The target is a bacterial zinc finger CGNR domain-containing protein.

Target sequence: MLAMEPLFIGSHVAADFLNTTLTPRGEAIELIGDGASFVAWLVKAQLLDGEEAARLRRRFGVAALDGTAAEARKLRRWAGDWLGRWRESPRASYEAELRRLNELLGRASSFRELSVTKDGPRLVERMTIGEPGDLLGLVALEIAKLVAQEEPALLKRCAGAECTLWFLDRTKAHRRVFCSASACGNRAKVAAFRERQRG

Starting nanobody, numbered sequentially along the chain: QVQLVETGGGLVQPGGSLRLSCAASGFPSTVQFMGWARQVPGKGLEWVSYITASGYIYYQDSVKGRFTISRDNAKSTVYLQMNSLKPEDTAVYYCATLYYDTDEERLKFSWGQGTQVTVSS

In silico complex, binder last:
């Protein structure tokens, strides 16, 4: 049976967003090419509830959501360029980049909600989506969390020759070089790979 | 390991139709995309149509309205219905997939061997 489900192998939702375009063998494949696919990705990423997604599709319509997806693809390109520089030079000035991200974060309202879990009440933050562009705030928040909470050197690109995937290295030794945790988490495999590559 | 087998190519007159099939086997996990590329003489390899795990369906501009991609989950098969064929559609058509291999725990890319489509009088 053919099963098509997105994978979230970047170990951070911001990295998974960057991975919504794939370039196997150098030709780009687009995963969020229209509004429907972008909203579906947000739901599968657990950034948007499925019932809310259905409501937003009716409220905003196809044309508005397609426009939002186009802006999401622009944001993805911009974020990839910025995060590539940030991970290598984290102390450089990024005033323009921070201003743009804060602009997206500031468009959507948020509120706190007390939710009951099996471990008792939890205080959570939810974002209000009033306009189509507010959906970009869901992704912008994840990018902001990445730069605020994670070490820049742990954000990596896969070392595979034809792989362009982004990931956050959560291994103890910080030596993950492939998008797969099992391939990067084995020090013997990494050493053997490097020896074969150098001869 | 995922293997792809294409069928349905052949010789057809301009304005005719063909239906390509790509049967997939050995799917240990989830497919990220599946679709069709073609090798046009002198132009290199280009994407024709694909379906992604997020539900996006891509069509190259030159085939929009003439080609339709579809899938049959029960048969693990993706189809490309090609209508109103033109001489410019002459190419080797390859099925392709990107999938997560559960055993190797990594993304892998697979091509079929290709099927020739020739559109001529």
């Amino acid at each position: 049976m053919l099963a098509m489900e997105p994978l979230f192998i970047g170990s951070h939702v911001a990295a998974d967003f960057l991975n919504t375009t794939l370039t196997p063998r150098g030709e780009a494949i687009e995963l969020i090419g229209d509004g429907a696919s972008f909203v579906a990705w947000l739901v599968k990423a657990q950034l948007l509830d499925g019932e809310e997604a259905a409501r937003l599709r009716r409220r905003f319509g196809v044309a508005a959501l397609d426009g939002t997806a186009a802006e999401a693809r622009k944001l993805r390109r911009w974020a990839g360029d910025w995060l590539g520089r940030w991970r290598e030079s984290p102390r450089a000035s990024y005033e323009a980049e921070l201003r743009r991200l804060n602009e997206l974060l500031g468009r959507a309202s948020s509120f706190r909600e007390l939710s009951v879990t099996k471990d008792g009440p939890r205080l959570v933050e939810r974002m209000t989506i009033g306009e189509p562009g507010d959906l970009l705030g869901l992704v912008a928040l994840e990018i902001a969390k990445l730069v605020a909470q994670e070490e820049p050197a742990l954000l990596k690109r896969c070392a595979g020759a034809e792989c362009t995937l982004w990931f956050l290295d959560r291994t103890k030794a910080h030596r993950r070089v492939f998008c797969s945790a099992s391939a990067c988490g084995n020090r013997a495999k990494v050493a053997a790979f490097r020896e074969r590559q150098r001869g | 390991q995922v293997q792809l087998v294409e069928t349905g190519g052949g010789l057809v007159q301009p304005g005719g139709s063909l239906r390509l099939s790509c049967a997939a086997s050995g799917f240990p996990s989830t497919v990220q995309f599946m679709g069709w590329a073609r090798q046009v003489p002198g132009k290199g390899l280009e994407w024709v149509s694909y379906i992604t795990a997020s539900g996006y369906i891509y069509y190259q501009d030159s085939v929009k309205g003439r080609f339709t991609i579809s899938r049959d989950n029960a048969k693990s098969t993706v189809y490309l219905q090609m209508n109103s064929l033109k001489p410019e559609d002459t190419a080797v058509y390859y099925c392709a997939t990107l999938y997560y291999d559960t055993d190797e725990e990594r993304l892998k890319f697979s091509w079929g061997q290709g099927t020739q489509v020739t559109v001529s009088s």

All structures and outcomes here are computed predictions, not experimental measurements.

Trial 1 changes the binder's glutamine 32 to leucine and threonine 102 to proline, and predicted binding stays about the same. In CDR1, Gln32 hydrogen-bonds to the backbone of target Glu5 and Leu7. Leucine gives up those bonds but still rests against Leu7, while position 102 makes no lasting contact either way. The starting design remains the reference, the best so far.

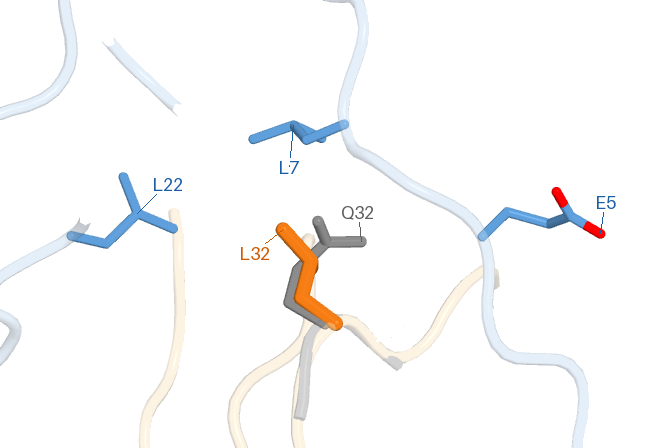
Glutamine 32 to leucine near target Glu5, Leu7 and Leu22, with the old side chain gray, the new one orange and target residues blue. Each close-up shows one of several predicted models, with close polar atoms joined by dashes; the text goes by what most predictions agree on, which may be fewer bonds.

In trial 2, with threonine 30 to alanine and serine 54 to arginine, modelled binding suffers badly. Thr30 meets target Glu5 and Ser54 meets Ser37 in the reference, but the variant cannot be placed reliably. A long, charged arginine may fit poorly here, though either substitution could be responsible. Both are dropped.

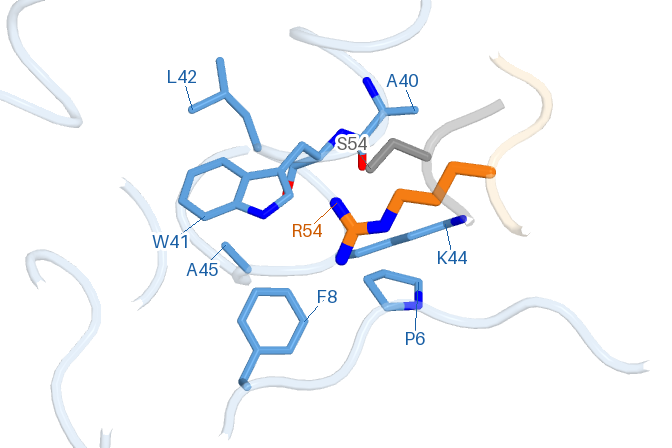
Serine 54 to arginine near target Pro6, Phe8, Trp41 and Lys44.

Trial 3, arginine 106 to histidine, is predicted to enhance affinity. This CDR3 position only grazes target Phe178 and Ser180, and histidine adds a similarly faint touch on Cys179. Elsewhere, binder Asn73 settles against target Leu2. Such small changes do not clearly explain the gain. The variant becomes the reference.

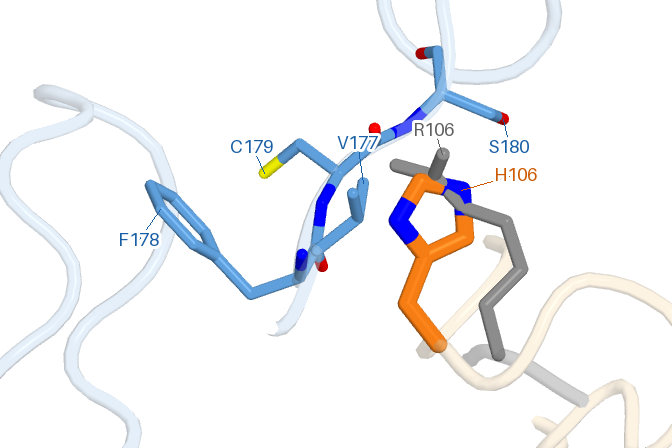
Arginine 106 to histidine near target Phe178, Cys179 and Ser180.

With glutamine 32 to isoleucine and phenylalanine 33 to alanine in trial 4, the binder is expected to bind much as before. Ile32 trades the backbone hydrogen bonds for nonpolar contact with target Leu7 and Leu31. Ala33 hardly reaches target Ile29, which Phe33 covered, but binder Trp47 and Leu98 now meet it and may compensate. The reference stands.

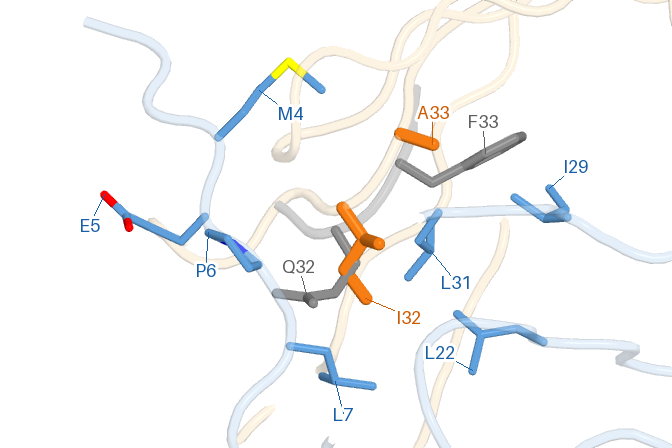
Glutamine 32 to isoleucine and phenylalanine 33 to alanine near target Leu7, Ile29 and Leu31.

For trial 5, leucine 98 to histidine, predicted binding weakens. Both side chains lie against target Leu22 and Pro24, but the polar ring is probably a poorer partner for these nonpolar residues. Binder Phe27 and Ala53 also lose touch with target Leu2 and Met4, respectively. Leu98 stays.

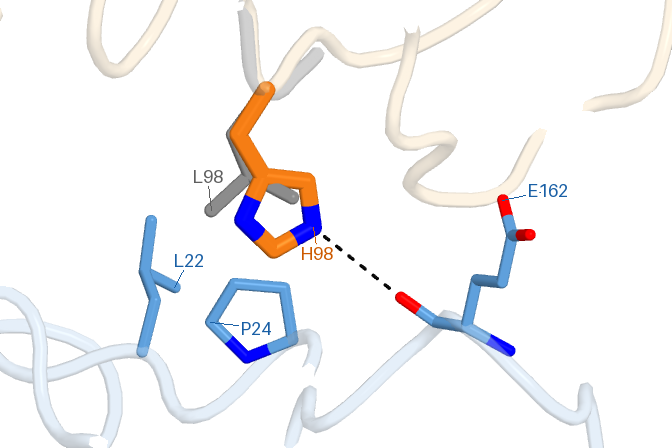
Leucine 98 to histidine near target Leu22 and Pro24.

Trial 6, tyrosine 56 to glycine, sharply lowers computed affinity. In CDR2, Tyr56 lies across target Glu30, Gly33 and Asp34, and without it no dependable complex emerges. Glycine removes that broad surface and may also loosen the loop. Tyr56 is kept.

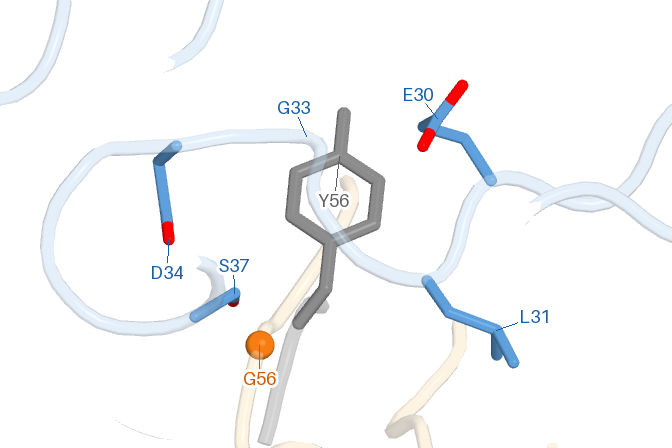
Tyrosine 56 to glycine near target Glu30, Gly33 and Asp34.

Given serine 110 to proline in trial 7, the binder is predicted to bind more readily. Neither residue makes sustained contact with the target, yet binder Gln32 gains contact with target Pro6, Trp47 with Ile29, and Leu107 with Cys179. Proline restricts backbone motion, so it may act indirectly by steadying CDR3. This variant is the new reference.

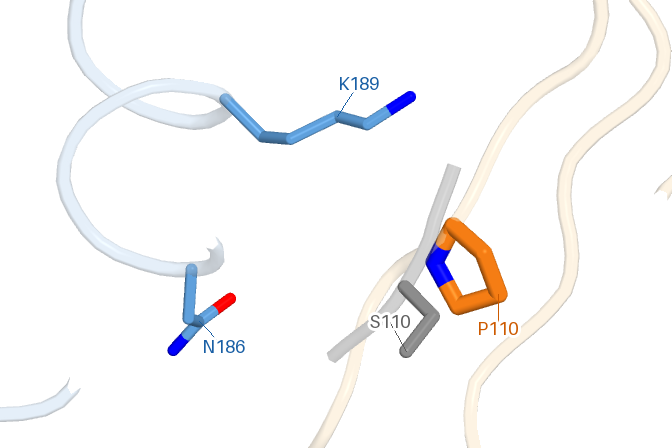
Serine 110 to proline, with target Asn186 and Lys189.

In trial 8, with tyrosine 56 to asparagine and tyrosine 100 to valine, modelled binding falls steeply. Asn56 hydrogen-bonds to the backbone of target Glu30 and still meets Gly33, but loses Asp34. In CDR3, Val100 keeps target Leu7 but not Ile9 or Phe178, and the binder shifts position. The new hydrogen bond apparently cannot offset the lost aromatic surfaces. Neither substitution is kept.

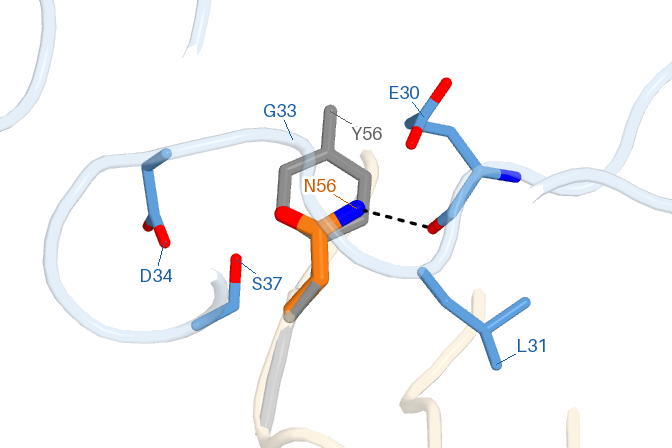
Tyrosine 56 to asparagine near target Glu30, Gly33 and Asp34.

Trial 9, tyrosine 56 to serine with phenylalanine 109 to aspartate, is predicted to reduce affinity greatly. Phe109 normally rests on target Pro24 and Arg25, but this variant finds no convincing placement. Aspartate might seem a natural partner for arginine, yet it lacks a ring to cover the proline. Since losing Tyr56 alone is already costly, the aspartate's share is unknown. The reference is unchanged.

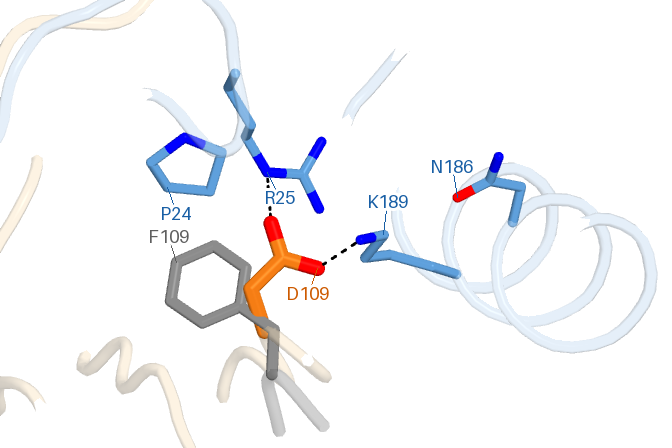
Phenylalanine 109 to aspartate near target Pro24 and Arg25.

Carrying glutamine 32 to isoleucine and serine 54 to phenylalanine, the trial 10 binder is expected to bind more readily. Ser54 touches only target Leu31 and Ser37, whereas Phe54 also reaches Pro6, Phe8, Ile32, Trp41 and Lys44. The binder's Ile32 leaves glutamine's partners for target Leu31, and as the binder shifts, its Thr52 gains a hydrogen bond to the Leu31 backbone. Filling a largely hydrophobic pocket with a ring is a plausible explanation, although neither substitution is tested alone. Both enter the reference.

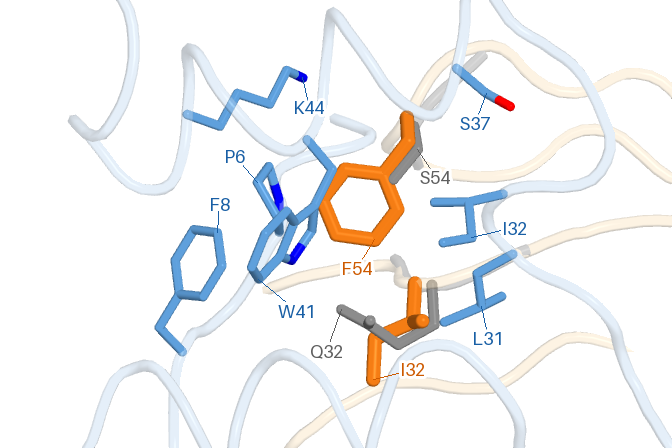
Serine 54 to phenylalanine and glutamine 32 to isoleucine near target Pro6, Phe8, Leu31 and Trp41.

With tyrosine 100 to arginine in trial 11, predicted binding suffers severely. Tyr100 sits against target Leu7, Ile9 and Phe178, and the variant has no reliable bound arrangement. This oily patch probably offers little to repay burying a charge. Tyr100 stays.

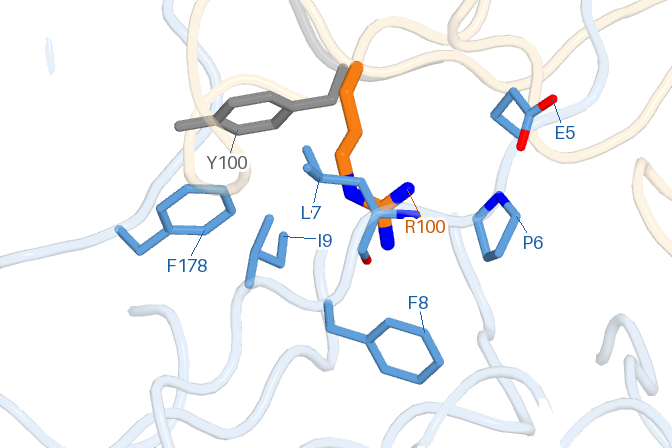
Tyrosine 100 to arginine near target Leu7, Ile9 and Phe178.

Trial 12, leucine 107 to aspartate, greatly lowers modelled affinity. Leu107 meets target Leu165, whereas the variant yields no trustworthy complex. A short carboxylate likely cannot replace that leucine pairing and is costly to strip of water. Leu107 is retained.

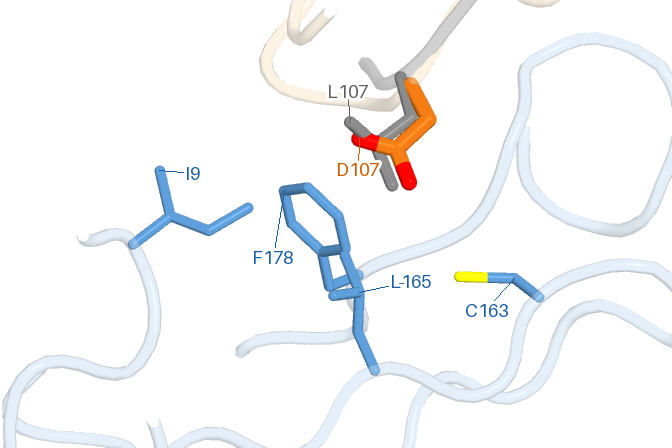
Leucine 107 to aspartate near target Ile9, Leu165 and Phe178.

After glycine 55 to alanine in trial 13, the binder is predicted to bind about as well as before. Gly55 just brushes target Ser37, and alanine makes no persistent contact, though neighboring Phe54 picks up target Ala40. There seems to be room for a methyl group but little use for it. The reference holds.

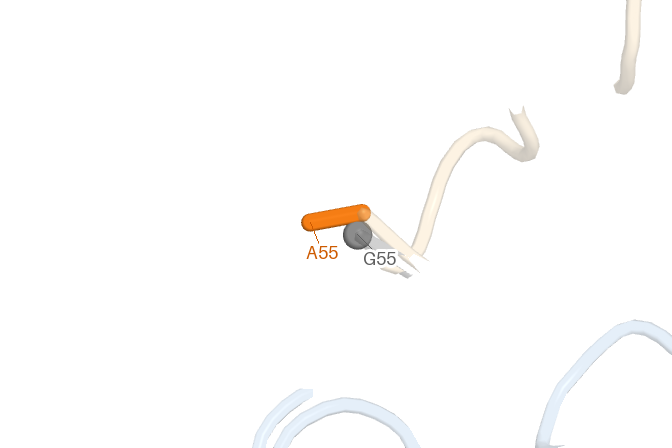
Glycine 55 to alanine, with no target residue close enough to draw.

In trial 14, with methionine 34 to valine and histidine 106 to leucine, computed binding is essentially unaffected. Position 34 swaps target Leu2 for Met4, and position 106 exchanges a faint touch on target Cys179 for contact with Ala183. Binder Arg71 gains Leu2, while Tyr100 loses Ile9 and Phe178. Gains and losses may cancel, and neither substitution is adopted.

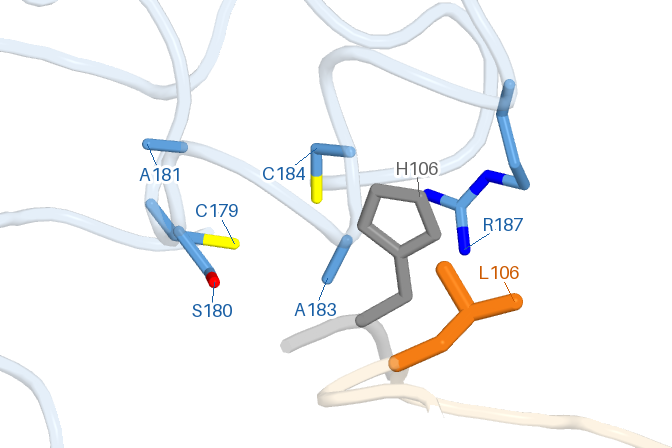
Histidine 106 to leucine near target Cys179 and Ala183.

Trial 15, threonine 52 to proline, is predicted to cut affinity sharply. Thr52 both leans on target Leu31 and hydrogen-bonds to its backbone, and the variant cannot be positioned with confidence. Proline has no hydrogen-bond donor and may distort the loop carrying Phe54 and Tyr56. Thr52 stays.

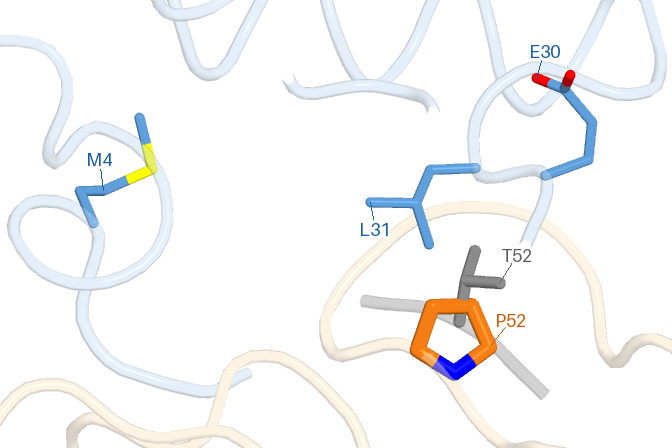
Threonine 52 to proline near target Met4, Glu30 and Leu31.

With leucine 98 to asparagine and tyrosine 100 to phenylalanine in trial 16, the binder is expected to bind far less readily. In the reference, Leu98 only skims target Leu22, while Tyr100 covers Leu7, Ile9 and Phe178. The variant has no credible placement. Asparagine's polarity may hurt, as histidine's appears to, or the tyrosine hydroxyl may matter, but this pair cannot separate the two. Both are discarded.

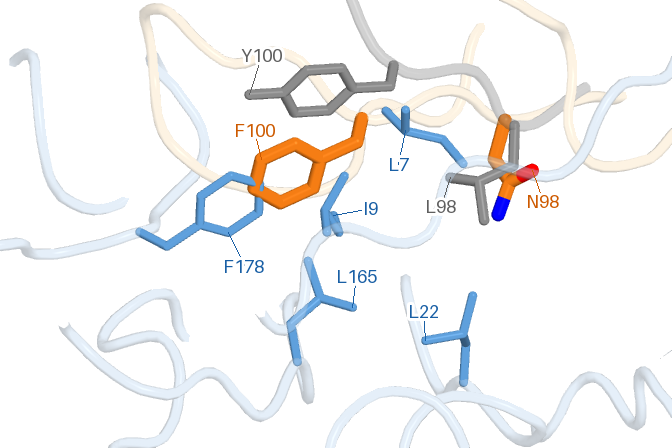
Tyrosine 100 to phenylalanine and leucine 98 to asparagine near target Leu7, Ile9, Leu22 and Phe178.

The best design overall comes from trial 10 and is predicted to bind far better than the start, with a confidently modelled interface. It carries glutamine 32 to isoleucine, serine 54 to phenylalanine, arginine 106 to histidine and serine 110 to proline.

Final sequence: QVQLVETGGGLVQPGGSLRLSCAASGFPSTVIFMGWARQVPGKGLEWVSYITAFGYIYYQDSVKGRFTISRDNAKSTVYLQMNSLKPEDTAVYYCATLYYDTDEEHLKFPWGQGTQVTVSS

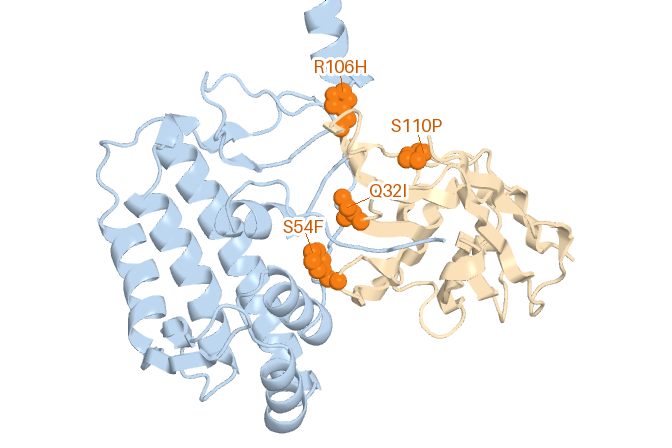
The whole final complex, with the target pale blue, the binder pale orange and side chains that differ from the start as orange spheres.

Against this target, the predictions favor aromatic and nonpolar side chains on a surface made mostly of loops. In CDR2, they favor Thr52 bonding to the target's Leu31 backbone, Tyr56 across Glu30, Gly33 and Asp34, and Phe54 in the pocket around Phe8 and Trp41, paired with Ile32 in CDR1. In CDR3, they favor Tyr100 on target Leu7, Ile9 and Phe178, Leu107 on Leu165, and a nonpolar residue at 98. His106 and Pro110 help despite little or no direct contact. Binder Val31, Asn73 and Ser76 hydrogen-bond to the target's N-terminal backbone, and Phe109 covers Pro24 and Arg25, though none is tested alone.

Binder positions 32, 33, 34 and 55 appear more tolerant of the substitutions tried. The predictions argue against shrinking Tyr56, placing a charge at 100 or 107, making 98 polar, or putting proline at 52.